A tryptophan, the only one in the binding site, sat among the helices of the target, a MarR family DNA-binding transcriptional regulator from Actinomycetes. The site combined hydrophobic side chains with several acidic and basic ones.

Target sequence: MAEESRQAPATVHRLRALTLLLDAAGAAFAARNGLSASDVRALVCLLDRERAGVPASPTWLAGQLRVTTASVTALLDRLERAGHVRRVPRRDDRRRVDVLVQDSAKELGWAFFGPLIDATAAVLDRRSPAERAVIDAFLDDMVAAVDAAGTG

Starting minibinder, 71 residues: QKSILKKLFKLLYKIYKFLFEALLKKHHHHDDDDDDDDDDDDDDHHHHHHRLSGIAATMFFLALMQIFFDN

In silico complex, binder last:
């Protein structure tokens, strides 16, 4: 504990600098694909829902984005025309619709961010196995810390 | 190495989700410019809009990474 409190601000500033670079890359992706902030927010919500294994409905999405149902309908119309999402009627209730992210939208993301993934992997390749073990443990600790802070 | 990348992108996603929700909460609170002096940036929604857009797009990338590494 001796001097770790004095070094934490420098590490935090480096992490912040990294996030600013990632923000710029994200903004470039959105601009290149003609996506508004609302479009991207919708896609993120849908991907999170997919990871959770729970269906996504337009009504649920409107709640997540804190917009009206009319606004979500217009947004989904736009995204579907662009080939980024599709709306699929539920088999057990024809009044309900599931919203799915199309593989083509995911492939655009992979293509654009692939070089960033490769660059990050190359940085890790230059570390020794002992250094990678320390990084690995640090990442575990940080995930746990962020999880705990989110529940507090 | 693939395991470390997965952990890195998972961490970044969790941090960005926290930041996004915090900025969304601030944007909701300081939306108008009537008597609130705490928002002295001339009620410039463009500044907050750009930050939310960049954070959201980065979250999209990080969400894709998690799906990729889960497969």
């Amino acid at each position: 504990m001796a001097e770790e409190s004095r070094q934490a601000p420098a590490t935090v500033h480096r992490l912040r600098a990294l996030t600013l670079l990632l923000d710029a890359a994200g903004a470039a992706f959105a601009a290149r694909n003609g996506l508004s902030a609302s479009d991207v927010r919708a896609l993120v919500c849908l991907l999170d829902r997919e990871r959770a294994g729970v269906p996504a409905s337009p009504t649920w999405l409107a709640g997540q984005l804190r917009v009206t149902t009319a606004s979500v309908t217009a947004l989904l119309d736009r995204l579907e025309r662009a080939g980024h999402v599709r709306r699929v009627p539920r088999r057990d209730d024809r009044r309900r619709v599931d919203v799915l992210v199309q593989d083509s939208a995911k492939e655009l993301g992979w293509a654009f961010f692939g070089p960033l993934i490769d660059a990050t992997a190359a940085v890790l390749d230059r570390r020794s196995p002992a250094e990678r073990a320390v990084i690995d443990a640090f990442l575990d600790d940080m995930v746990a810390a962020v999880d705990a802070a989110g529940t507090g | 190495q693939k395991s470390i990348l997965k952990k890195l992108f998972k961490l970044l996603y969790k941090i960005y989700k926290f930041l996004f929700e915090a900025l969304l909460k601030k944007h909701h609170h300081h939306d108008d410019d009537d008597d609130d002096d705490d928002d002295d940036d001339d009620d410039d929604h463009h500044h907050h809009h750009h930050r939310l857009s960049g954070i959201a797009a980065t979250m999209f990338f990080l969400a894709l990474m998690q799906i990729f590494f889960d497969n």

Every structure and binding outcome here was computed, and none was measured.

The binder's first helix ran from target L124 and D136 toward D23 and R41, while its second lay against target L47, R51 and W110. Each round modified the parent sequence, the best design so far. Replacements were always in the binder, and the residues they touched were the target's.

Round 1 replaced L to I at positions 11 and 24, Q to L at position 66 and F to L at position 68. L11 had touched M142 and V143, L24 grazed R41, Q66 hydrogen-bonded to R51, and F68 rested on W110. Once these were adopted, the binder was predicted to bind more loosely. No reliable pose emerged to show why.

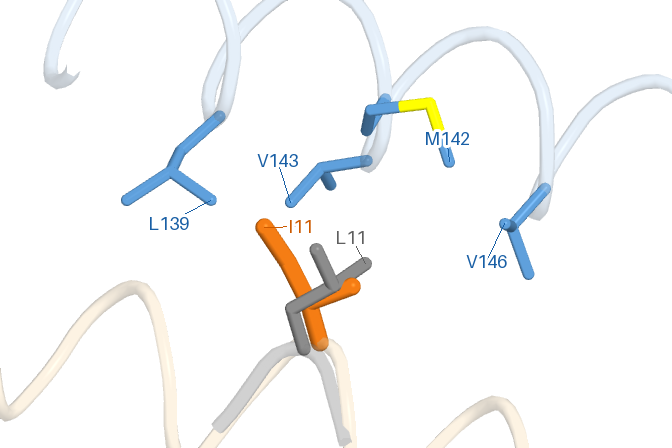
L to I at position 11 near target M142 and V143, with the old side chain gray, the new orange and the target blue. Here and below, any dashes link polar atoms that lie close in one sampled model; the description keeps to bonds found in a majority of the models.

Round 2 tried Q to S at position 1, Y to H at position 16, T to A at position 58 and M to E at position 65. Q1 had grazed L124 and D125, Y16 hydrogen-bonded to D23 and the T19 backbone, T58 bonded to the L22 backbone, and M65 touched W110 and I117. As a result of the replacements, predicted affinity was gained, and this became the parent sequence. H16 kept the D23 bond, A58 packed against L22, and both E65 and binder F9 touched I117. Smaller side chains may have fitted better around L22, although no replacement was tested alone.

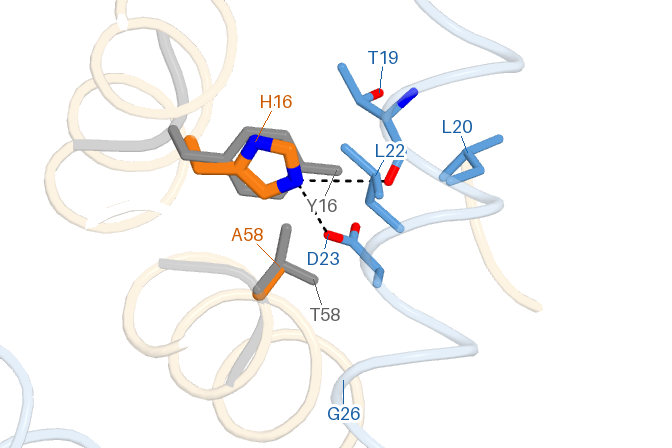
Y to H at position 16 and T to A at position 58, near target T19, L22 and D23.

Round 3 combined H to M at position 16, G to F at position 54, I to K at position 55 and L to F at position 64. H16 had bonded to D23, which G54 and I55 brushed, and L64 sat among L47, K106, G109 and W110. In modelled binding, this was a step backward. The pose was uncertain, but a lost hydrogen bond or added bulk could have contributed.

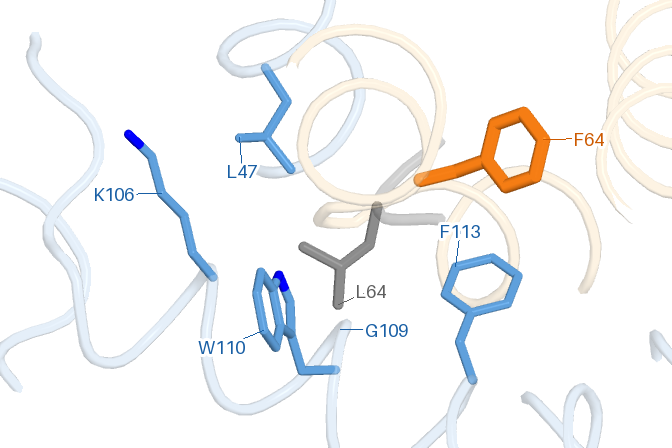
L to F at position 64, near target L47, K106 and W110.

Round 4 introduced L to D at position 5, L to F at position 12, A to Y at position 57 and L to Q at position 64. L5 had touched T120 and L124, L12 met L18, A57 met G26, and L64 adjoined W110. With these, engagement was expected to be greatly impaired. No dependable pose resulted, plausibly because polar groups displaced two packing leucines.

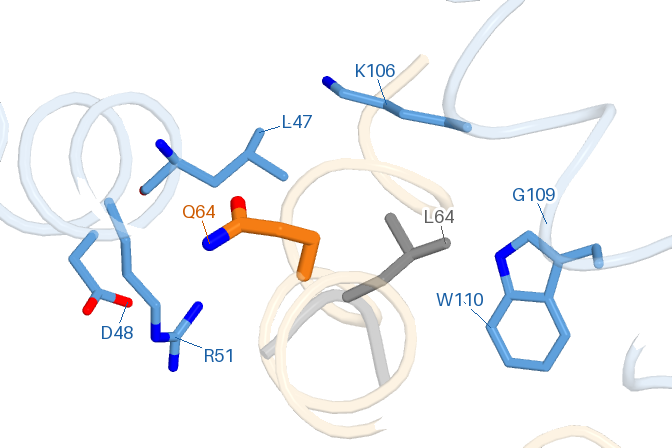
L to Q at position 64, near target L47, G109 and W110.

Round 5 tested S to R at position 1, I to Q at position 4, A to N at position 58 and F to V at position 60. S1 had grazed L124, I4 touched L124, R132 and D136, A58 met L22, and F60 contacted F29, L43 and L47. Affinity was estimated to be far lower than the parent sequence's. Reduced hydrophobic packing was a possible cause, though the binder could not be placed confidently.

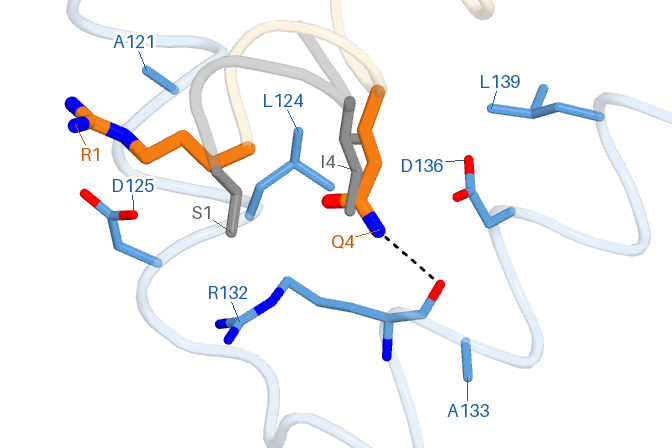
I to Q at position 4 and S to R at position 1, near target L124, D125 and R132.

Round 6 brought I to F at position 4, K to M at position 7, I to L at position 55 and A to L at position 56. I4 had touched L124, K7 formed salt bridges with D136 and D140, I55 brushed D23, and A56 met V40. The set was a large predicted loss for binding. The pose was unresolved, but uncharged methionine could not have kept those salt bridges, which may have mattered.

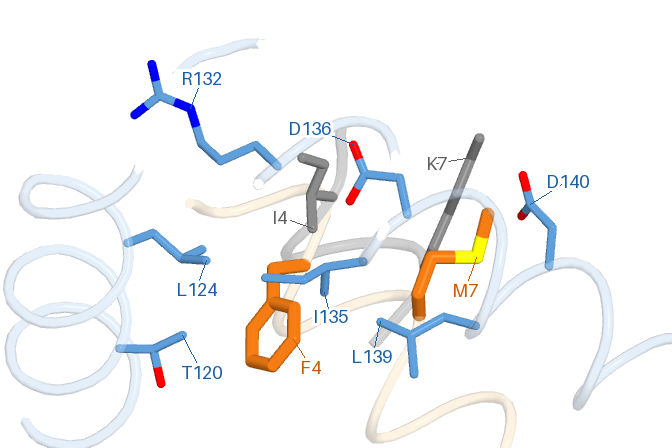
I to F at position 4 and K to M at position 7, near target L124, D136 and D140.

Round 7 tried F to M at position 18, D to E at position 38, A to D at position 57 and A to M at position 58. F18 had touched G150, loop residue D38 had no lasting partner, and the alanines met G26 and L22. With these adopted, the binder was modelled as binding more loosely. It shifted, Y13 lost its bond to target D48, and D57 and M58 only skimmed R41 and F113. Larger side chains probably did not fit where the alanines had sat.

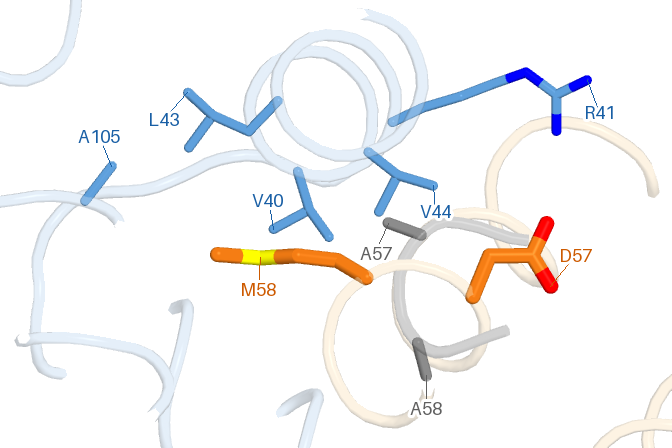
A to M at position 58 and A to D at position 57, near target V40 and R41, with the old binder overlaid on the new pose.

Round 8 combined H to F at position 16, A to S at position 58, Q to E at position 66 and I to Q at position 67. H16 had bonded to D23, A58 touched L22, Q66 met R51, and I67 contacted L47, E50 and R51. Predicted affinity was lost as a result of the changes. S58 and Q67 hydrogen-bonded to the L22 backbone and E50, and E66 paired with R51. These links apparently did not repay the missing side-chain bond to D23 and the isoleucine's packing.

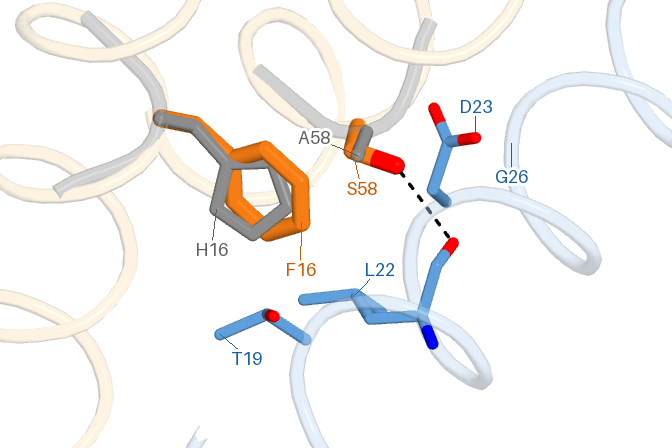
H to F at position 16 and A to S at position 58, near target L22 and D23.

Round 9 tested K to R at position 7 and I to M at position 67. K7 had bridged D136 and D140, and I67 touched L47, E50 and R51. For predicted binding, the pair was a step back from the parent sequence. Both salt bridges survived and M67 kept the same partners, so the contacts offered no clear explanation.

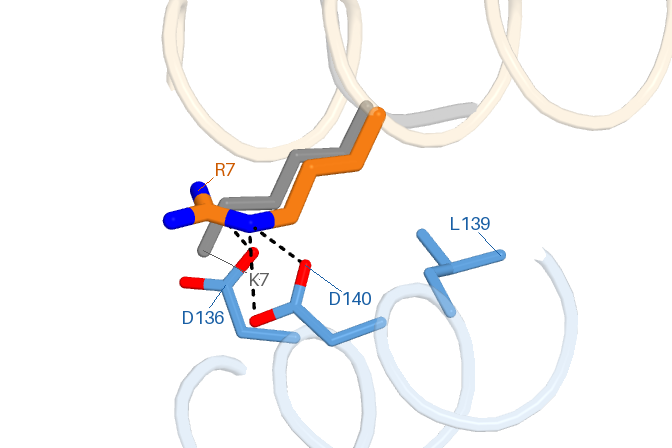
K to R at position 7, near target D136, L139 and D140.

Round 10 introduced G to N at position 54, A to Y at position 56, A to F at position 58 and I to M at position 67. G54 had grazed G26, while the others touched V40, L22 and L47, respectively. Engagement was expected to be impaired by these replacements. The binder moved, and of the new residues only Y56 held a steady contact, with V40. The added rings may have pushed the second helix out of place.

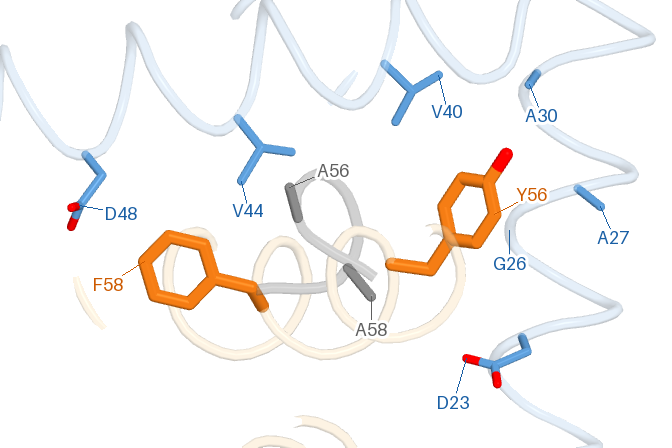
A to Y at position 56 and A to F at position 58, near target G26 and V40, with the old binder overlaid on the new pose.

Round 11 brought I to R at position 4, L to F at position 11, S to I at position 53 and I to H at position 67. Their former partners included L124, M142, A37 and L47, respectively. Estimated affinity fell far below that of the parent sequence. Without a trustworthy pose, the loss of well-fitted aliphatic side chains remained only a likely reason.

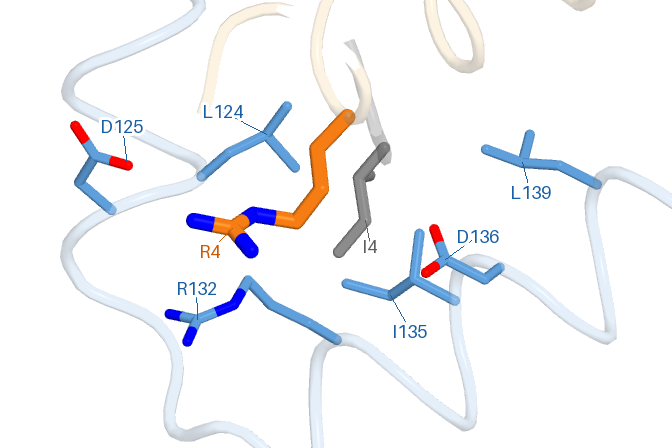
I to R at position 4, near target L124, R132 and D136.

Round 12 tried Q to L at position 66 and F to R at position 68. Q66 had rested on R51, and F68 on W110. The pair was a predicted gain for binding and entered the parent sequence. L66 still touched R51, while R68 lay against W110 and hydrogen-bonded to its backbone. The backbone of binder L64 also bonded to W110. Arginine may have suited this spot by offering both packing surface and hydrogen-bond donors, though its share was not isolated.

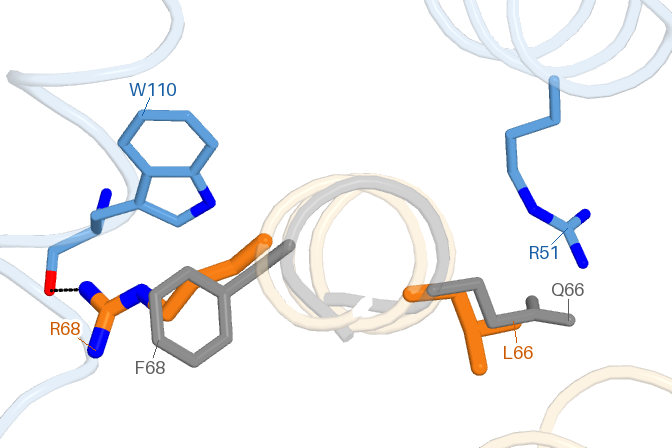
F to R at position 68 and Q to L at position 66, near target W110 and R51.

Round 13 combined F to L at position 20, F to I at position 60, L to V at position 64 and E to D at position 65. Their former partners included R41, F29, W110 and I117, respectively. Once altered, the binder was predicted to bind much more loosely. L20 left R41, I60 traded F29 for V44, V64 kept only K106, and D65 scarcely reached I117. The shorter side chains probably left the interface underfilled.

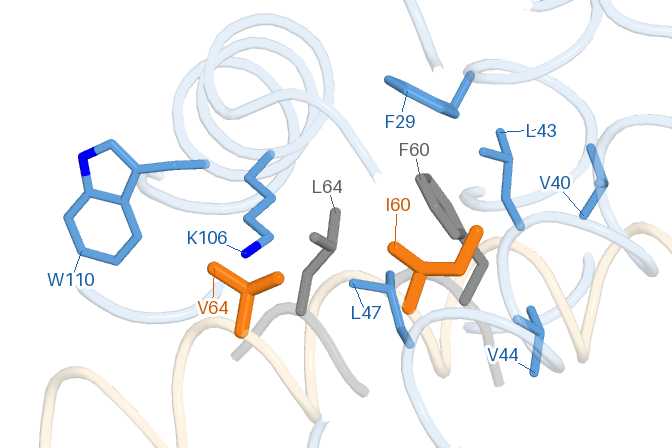
F to I at position 60 and L to V at position 64, near target F29, L47 and K106.

Round 14 tested I to M at position 4, F to Y at position 18, I to F at position 67 and R to K at position 68. I4 had touched L124, F18 met A149 and G150, I67 contacted L47 and R51, and R68 bonded to W110. With these, engagement was expected to suffer greatly. M4 added I135 and Y18 kept its partners, but F67 left L47 and K68 lacked the backbone bond. Those losses may have outweighed the added packing.

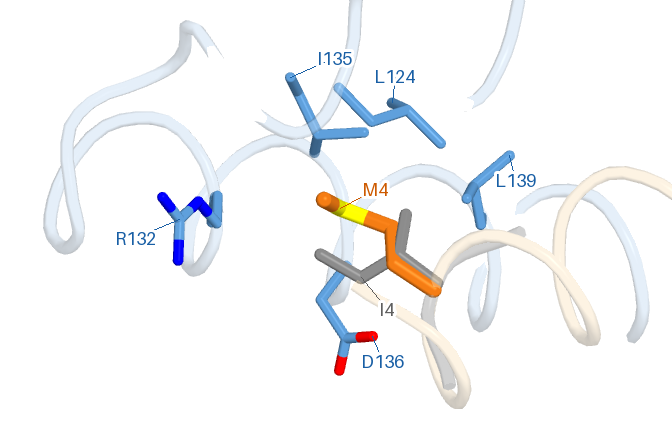
I to M at position 4, near target L124, R132 and I135.

Round 15 introduced E to Q at position 65 and R to F at position 68. E65 had touched I117, and R68 both packed against and bonded to W110. Affinity was estimated to be far lower than the parent sequence's. Q65 moved to W110, while F68 merely brushed L47. This again suggested value in the arginine, although position 65 changed with it.

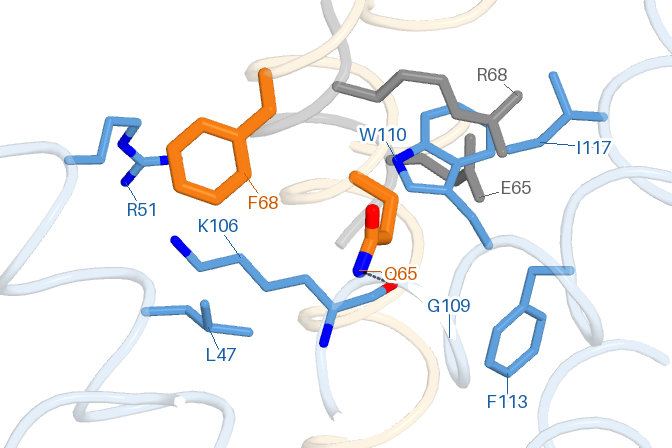
E to Q at position 65 and R to F at position 68, near target L47, W110 and I117.

Round 16 brought L to K at position 19, F to Y at position 20, A to G at position 57 and A to S at position 63. L19 had lacked a steady partner, while the others touched R41, G26 and L47, respectively. The set was a computed gain for binding and was carried forward. K19 formed a salt bridge with D23, S63 hydrogen-bonded to D48, Y20 stayed on R41, and G57 only grazed G26. Binder E21 also paired with R41. Polar links added with little loss of packing probably helped.

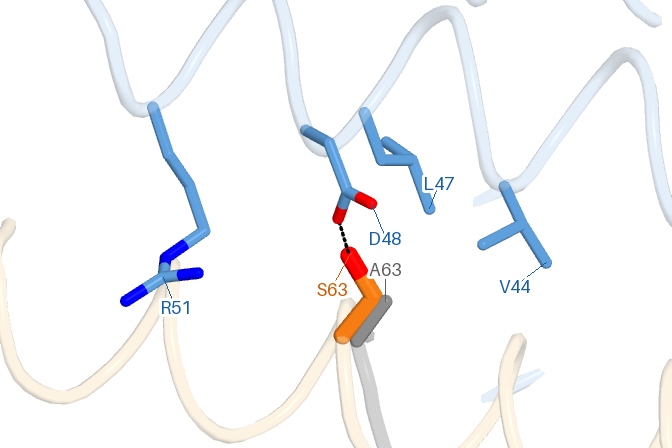
A to S at position 63, near target L47 and D48.

The best design carried the replacements of rounds 2, 12 and 16, and was predicted to bind far better than the start, with a confidently modelled interface.

Final sequence: SKSILKKLFKLLYKIHKFKYEALLKKHHHHDDDDDDDDDDDDDDHHHHHHRLSGIAGAMFFLSLELIRFDN

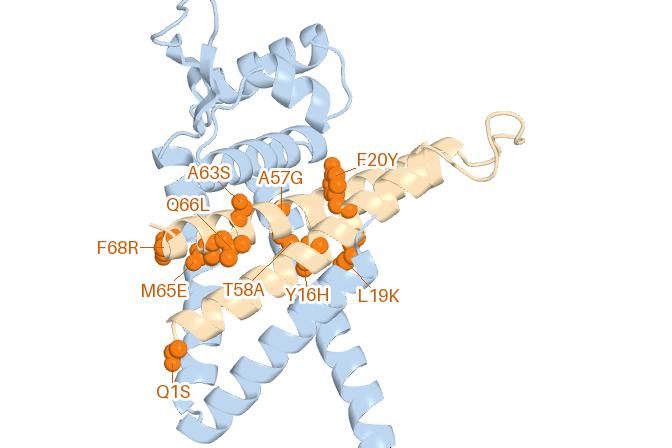
The final complex, with the target pale blue, the binder pale orange and side chains differing from the start as orange spheres.

The predictions favored a binder with aliphatic side chains at positions 4, 5, 8, 11 and 12 on the first helix, and F60, F61, L64 and I67 on the second. Around that core they favored polar partners for the target's charges: K7 for D136 and D140, K14 for D147, H16 and K19 for D23, Y13 and S63 for D48, E21 for R41, and D70 for R51. Arginine was preferred at position 68, beside target W110. Although replacements came in groups, the predictions argued against bulk at binder positions 56 to 58, shrinking the core or making it polar, and removing the charge at position 7.